The binder covered a mostly helical surface of osmotically inducible protein OsmC from Bacteroidota, where a hydrophobic patch lies among arginines and lysines.

Target sequence: MASAVAKNSGDMYTTQLTIGEHHFIADEPLDFGGSDMGPAPGDYLCMALASCTAITLRMYARRKNWDVGEIQVNVKLVKGDQMASGLNTFYCSIHFTGSLKEEQIKRLLEISKVCPIDRLLKKPSDVVVVIE

Starting minibinder, 71 residues: GVEALVAANPANAPPLRDAYELVRGVAEAERRIGVEEPETDADRIEDGLFLAGHNGLTDEDIEIVRRHLLN

The predicted pose of the binder on its target:
């Protein structure tokens, strides 16, 4: 189960994020009235996909005993109102420093599309909210 | 196929169909484009079963799919 806690103490938009012992900061850019003290929420969505993709590729490479070297995943999100399809679109660019055959690269591309966050983002979700 | 699998396990139809399609997709990926049903490889099926577990599909559903596709 995944979880997170966000606490904003009223000092503009800078927001403290925690999960267990892990601590992070979220904010907005200066252009949007924030203090740019950390990534914006949309950046956290991109980081979720990027990290999930990298981890999935590492797990698969280890299973296959492929020496992929370093795995770098770059992710951009383009909002659906900027797309002809109308769909929010994540663009993933993947780079490996290891020496891989073309067949291995093609396989890793297909495996990258089967990470849990990729699959989650491609299905409808429900968001249930309460104020307590 | 998937319909026979689901018919034999009706109580788990949605998650079982999801598991089957994930495993077949992983097994068949990049091998064939625009041709009839591609050959299924035991090693590529095991890749799919591994990724099904990584995707949080239950061991029970994974094992049902394993038996169906590998025997």

The target's Met59, Ile111, Val114 and Pro116 formed the patch, which met the binder's second and third helices. Around it, target Arg63, Lys64, Arg107, Arg119 and Lys123 paired with acidic binder side chains. All structures and shifts in binding described here were predicted, and none was measured. Each trial was made on the incumbent, the best design up to that point, and compared with it.

## Trial 1

With R24M+E28D+D61F, predicted affinity rose sharply. None of these positions, two in helix 2 and one in helix 4, touched the target consistently before or after. Elsewhere, binder Glu30 gained hydrogen bonds to target Tyr60 and Arg107, and binder Arg32 formed a salt bridge with target Glu110. Binder Arg44 also no longer sat near the like charge of target Arg107. The benefit may therefore have been indirect, though no single change could be credited. This variant became the incumbent.

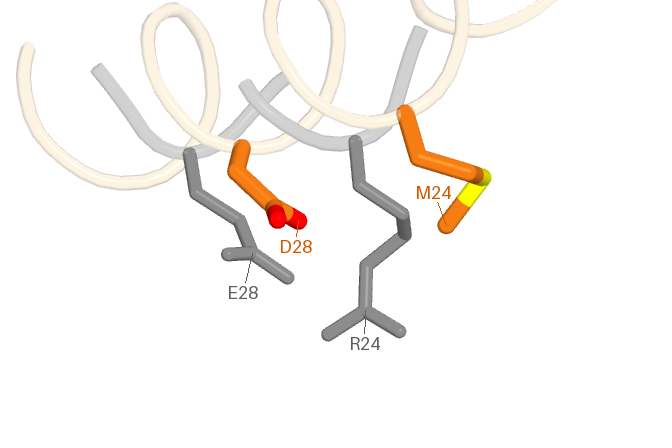
R24M and E28D, with no target residue near enough to draw; in the close-ups, old side chains are gray, new ones orange and target residues blue. Dashes in these pictures mark polar contacts in a single prediction; the description keeps to bonds found in a majority of the models.

## Trial 2

V35L+D47N was computed to be unfavorable. In the binder's loop, Leu35 kept valine's packing against target Trp66 and Arg107 and also reached Glu103. In helix 3, Asp47 had formed salt bridges with target Arg63 and Lys64, whereas neutral Asn47 offered only a hydrogen bond to Arg63. The lost charge seemed the likelier cost.

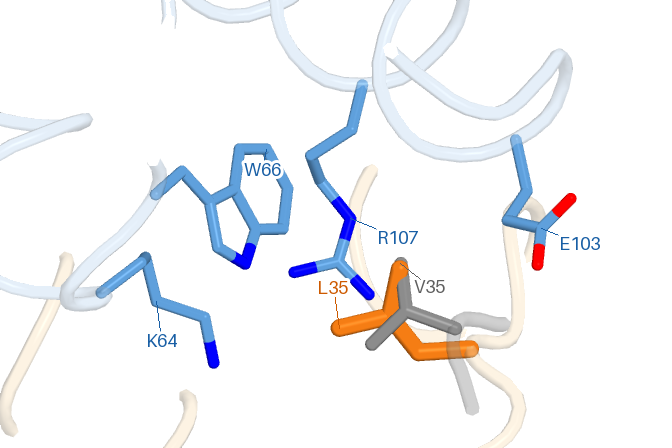
V35L beside target Lys64, Trp66, Glu103 and Arg107.

## Trial 3

Predicted affinity fell steeply with D18R+D47N+H54Y. The variant could not be placed reliably, leaving only the old contacts to interpret. Binder Asp18 had paired with target Arg119 and Lys123, which would tend to repel an arginine, and Asp47 again lost its charge. Binder His54 had hydrogen-bonded to target Thr56 and nestled against Met59 and Pro116, a space perhaps too tight for tyrosine.

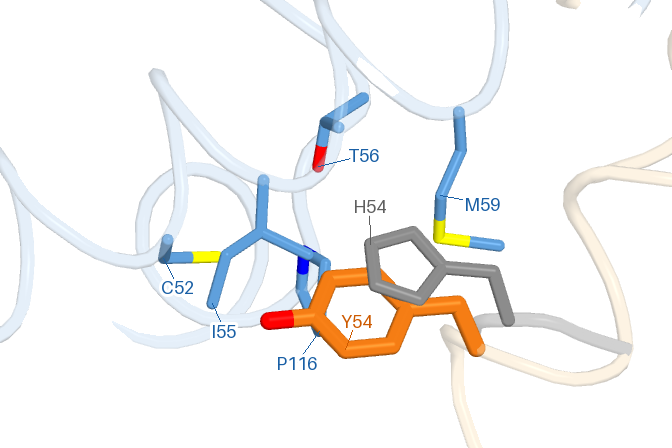
H54Y among target Cys52, Ile55, Thr56, Met59 and Pro116.

## Trial 4

A27V+E30L+E36D lowered predicted affinity. Binder Leu30 still lay against target Arg107, but could not reproduce glutamate's salt bridge to it or the hydrogen bond to target Tyr60. Binder position 27 remained without a steady contact, and Asp36 preserved the salt bridge to target Lys101. That pointed to the missing carboxylate at position 30, although the loop also lost contacts with target Trp66.

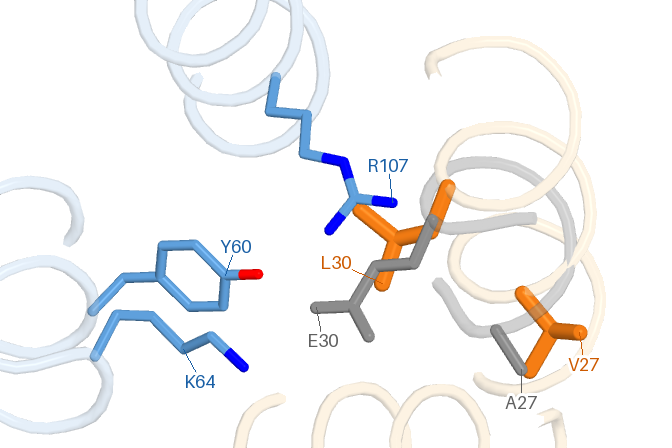
E30L and A27V with target Tyr60, Lys64 and Arg107.

## Trial 5

G34P+L57I was computed to be favorable. The contacts did not explain why: binder position 34 only grazed target Glu103 and Arg107 in both designs, and position 57 had no lasting partner. Proline restricts the backbone far more than glycine and may have steadied the loop, but it was not tested alone. Both changes were carried forward in the new incumbent.

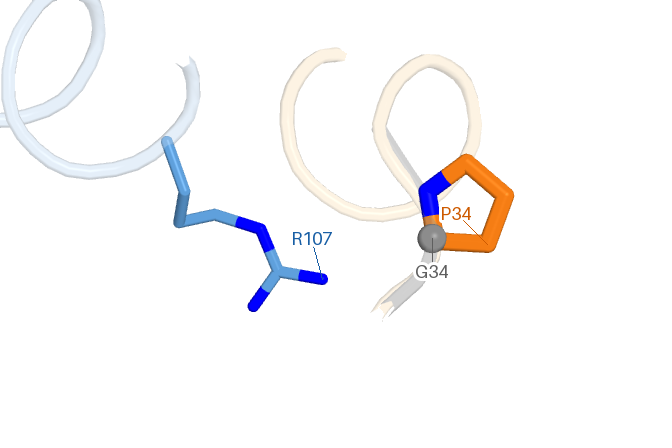
G34P near target Arg107.

## Trial 6

D18Q+F50E brought a large fall in predicted affinity. Binder Gln18 merely brushed target Arg119, giving up aspartate's salt bridges to Arg119 and Lys123. Binder Glu50 gained a salt bridge with target Arg63 but lost phenylalanine's packing against target Met59. The new ion pair apparently could not repay the combined losses.

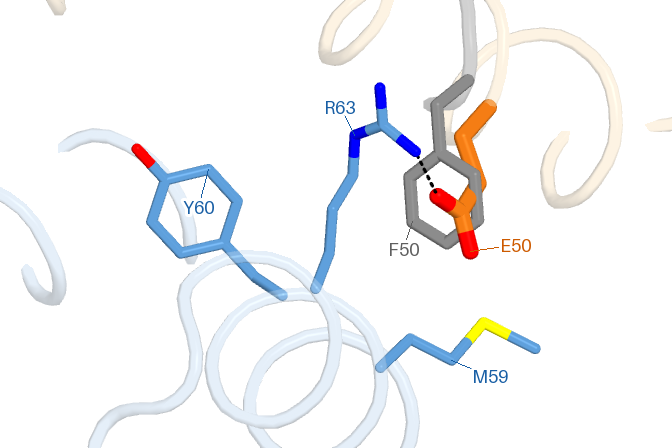
F50E facing target Met59, Tyr60 and Arg63.

## Trial 7

After E37D+G53R, predicted affinity was essentially unchanged. The shorter Asp37 retained the binder's hydrogen bond to target Trp66, and neither glycine nor arginine at position 53 engaged the target steadily. The incumbent was kept.

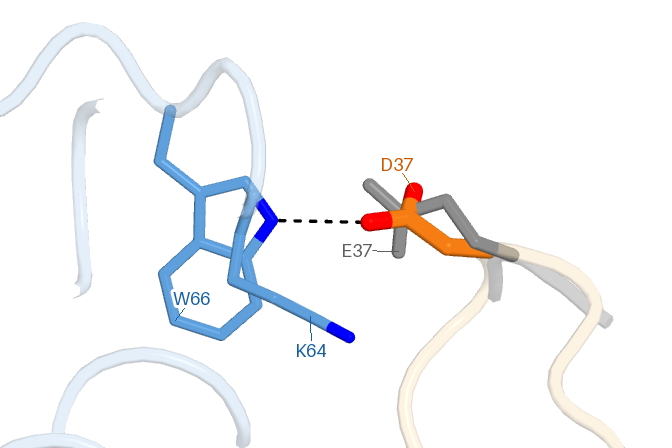
E37D next to target Lys64 and Trp66.

## Trial 8

D18Y+E36W was computed to be strongly unfavorable. Binder Tyr18 rested against target Arg119 without aspartate's salt bridges. Binder Trp36 lay against target Glu103, whereas Glu36 had paired with target Lys101. Aromatic bulk seemed a poor substitute for charge pairing, and binder Leu22 also lost its hold on target Val114.

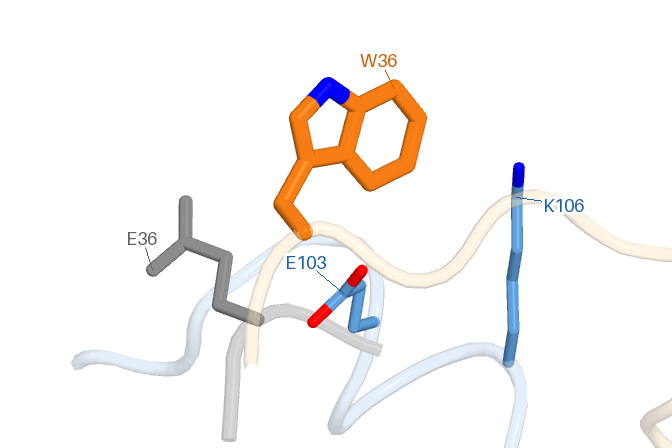
E36W near target Glu103 and Lys106, with the old binder laid onto the new pose.

## Trial 9

Predicted affinity fell with A27I+E30L. As in trial 4, binder position 27 had no steady partner, and Leu30 lacked the hydrogen bond to target Tyr60 and the salt bridge to target Arg107. Binder Arg44 again sat close to that arginine. Seeing this with Glu36 untouched strengthened the inference that Glu30's carboxylate mattered.

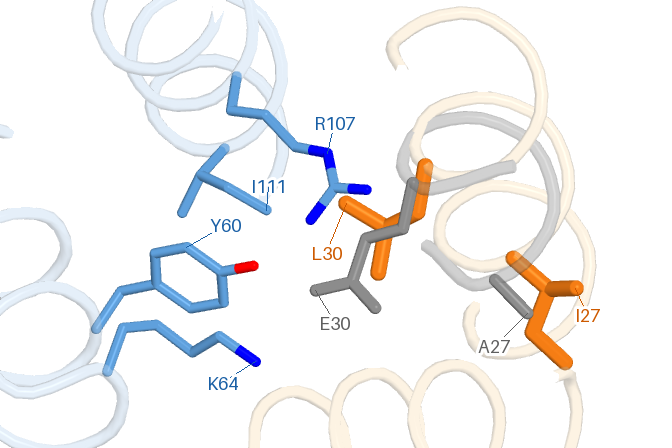
E30L and A27I with target Tyr60, Lys64, Arg107 and Ile111.

## Trial 10

For E37K+E46G+F50G, the fall in predicted affinity was large, and no dependable bound structure emerged. Binder Glu37 had hydrogen-bonded to target Trp66, Glu46 had made a backbone hydrogen bond to target Arg63, and Phe50 had covered target Met59 and Arg63. Besides removing that ring, the glycines may have destabilized helix 3, while lysine added positive charge near a basic surface.

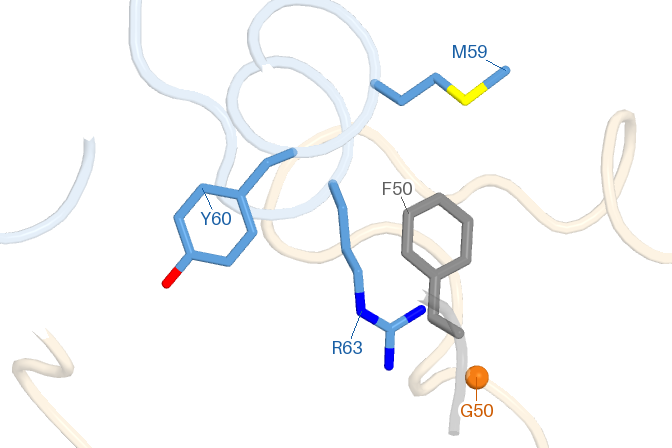
F50G by target Met59, Tyr60 and Arg63, with the variant laid onto the earlier design's pose.

## Trial 11

F50A+L51H was computed to be highly unfavorable. Binder Ala50 still touched target Arg63 but no longer reached Met59. Binder His51 traded leucine's packing against target Ile111 for contact with Val114, including a hydrogen bond to its backbone. Binder Leu22 and Val26 both lost that valine, suggesting wider disruption of the hydrophobic center.

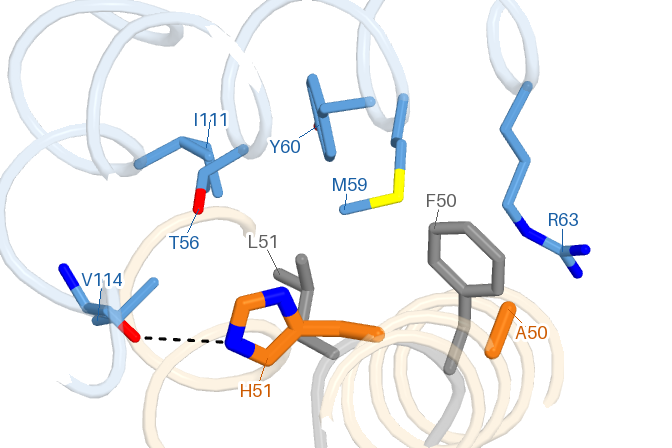
L51H and F50A opposite target Met59, Arg63, Ile111 and Val114.

## Trial 12

With E30W+E37F, predicted affinity dropped markedly. Binder Trp30 kept a hydrogen bond to target Tyr60 and spread over Tyr60, Arg107, Glu110 and Ile111, but the salt bridge to Arg107 was gone. Binder Phe37 lost the hydrogen bond to target Trp66. Binder Val26, Ala29 and Arg32 also shed contacts, so the broader packing may have come at its neighbors' expense.

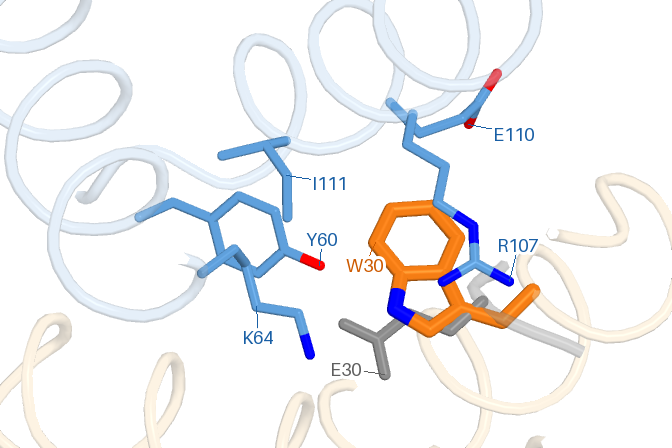
W30 from the E30W change amid target Tyr60, Arg107, Glu110 and Ile111.

## Trial 13

E30D+I33G sent predicted affinity far down. Binder Asp30 kept the salt bridge with target Arg107 but, a carbon shorter, made no hydrogen bond to Tyr60. Binder Ile33 had lain across target Glu103, Lys106, Arg107 and Glu110, and glycine held none of them. Lost reach, lost loop packing or both could have been responsible.

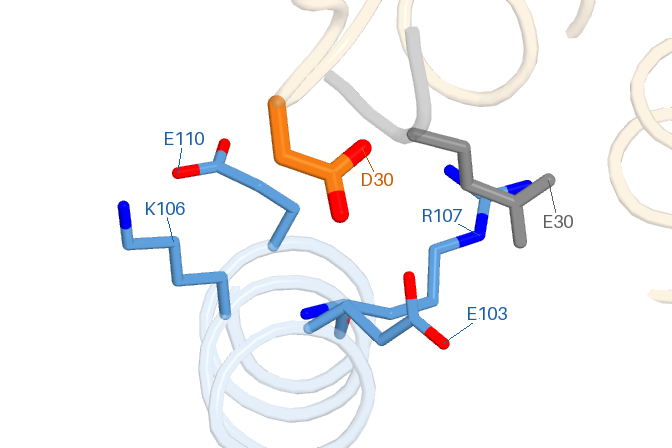
E30D near target Glu103, Lys106, Arg107 and Glu110, with the old binder laid onto the new pose.

## Trial 14

V26R+E46D was computed to be very unfavorable, and the variant's placement was uncertain. Binder Val26 had sat against target Val114, a nonpolar site that would probably suit a long, charged arginine poorly. Binder Glu46 had made a backbone hydrogen bond to target Arg63; aspartate keeps the charge but is less suited to a helix, and may have contributed.

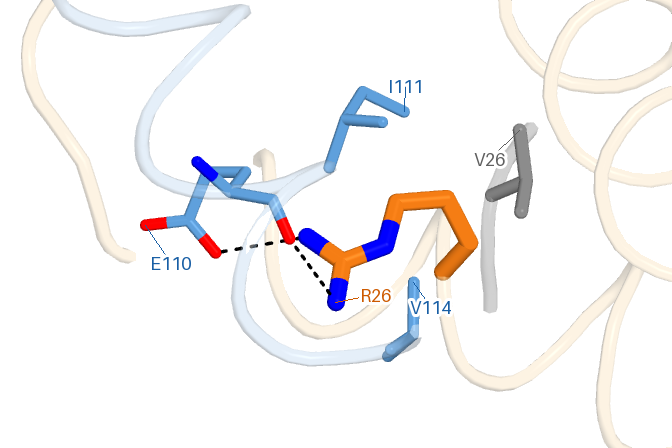
V26R beside target Glu110, Ile111 and Val114.

## Trial 15

Predicted affinity declined with D18L+E39G. Binder Leu18 leaned on target Arg119 in place of the salt bridges to Arg119 and Lys123. Binder Gly39 gave up glutamate's pairing with target Lys64 and Arg107. Binder Glu30 and Glu37 picked up salt bridges to Lys64, which perhaps cushioned the loss.

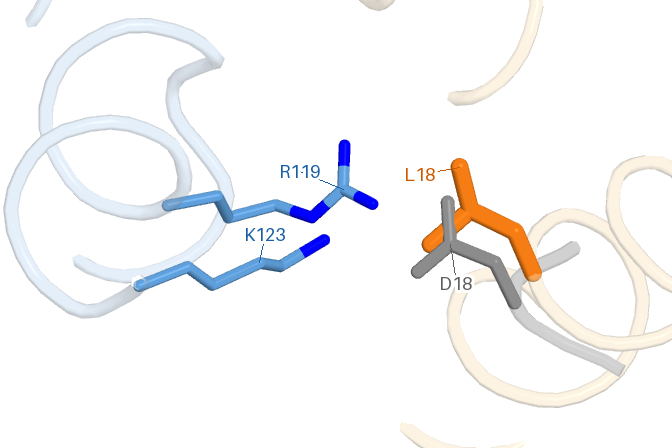
D18L with target Arg119 and Lys123.

## Trial 16

V35D+L51V produced a steep fall in predicted affinity. Binder Val35 had fitted against target Trp66, Glu103 and Arg107, while aspartate only skimmed Trp66 and Arg107. The shorter binder Val51 touched target Tyr60 instead of Ile111, and binder Leu22 and Val26 came away from target Val114. Weakened nonpolar packing was the likely cause.

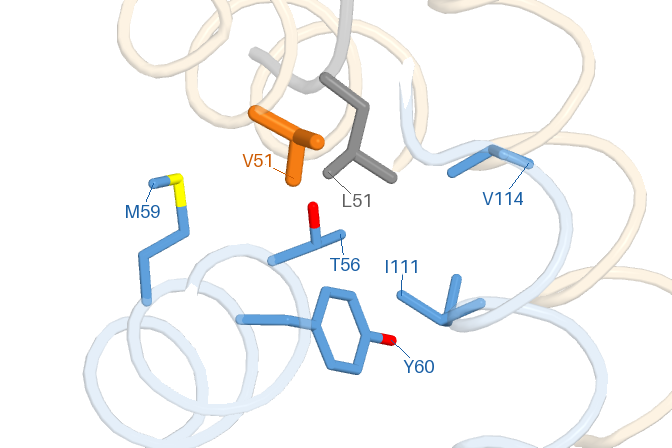
L51V among target Thr56, Met59, Tyr60, Ile111 and Val114.

## The final design

The best design was the incumbent from trial 5, carrying R24M+E28D+G34P+L57I+D61F. Its interface was modelled with confidence, and its predicted affinity was far above that of the start, although none of the changed residues made firm contact with the target.

Final sequence: GVEALVAANPANAPPLRDAYELVMGVADAERRIPVEEPETDADRIEDGLFLAGHNGITDEFIEIVRRHLLN

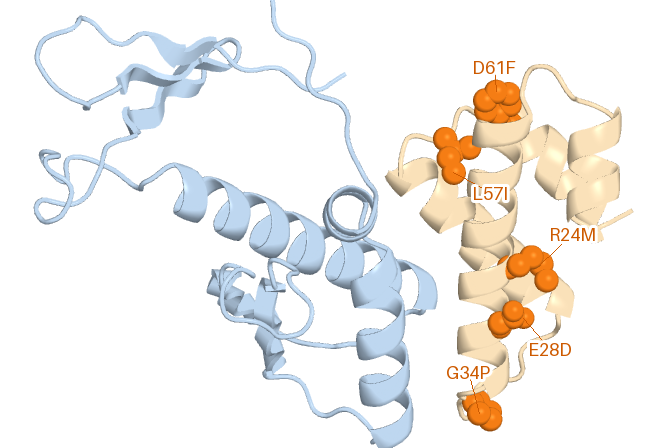
The whole final complex, with the target pale blue, the binder pale orange and side chains that differ from the start as orange spheres.

## What this target wants

The predictions favored a hydrophobic center bordered by acids, with the caution that every trial combined changes. At the center, binder Leu22 and Val26 supplied aliphatic packing for target Val114, Leu51 reached target Ile111, and the ring of Phe50 covered target Met59 and Arg63. Binder His54 and Asn55 added hydrogen bonds beside target Pro116, though Asn55 was never varied. In the binder's loop, branched nonpolar Ile33 and Val35 were preferred.

Around the edge, the favored binder acids were Asp18 for target Arg119 and Lys123, Glu30 for target Tyr60 and Arg107, and Asp47 for target Arg63 and Lys64, supported by loop acids at positions 36, 37 and 39.

The predictions disfavored designs that neutralized or reversed those charges, shrank the packing residues or made them polar, or put glycine at contact positions. Predicted gains came from keeping the contact side chains and changing the positions around them.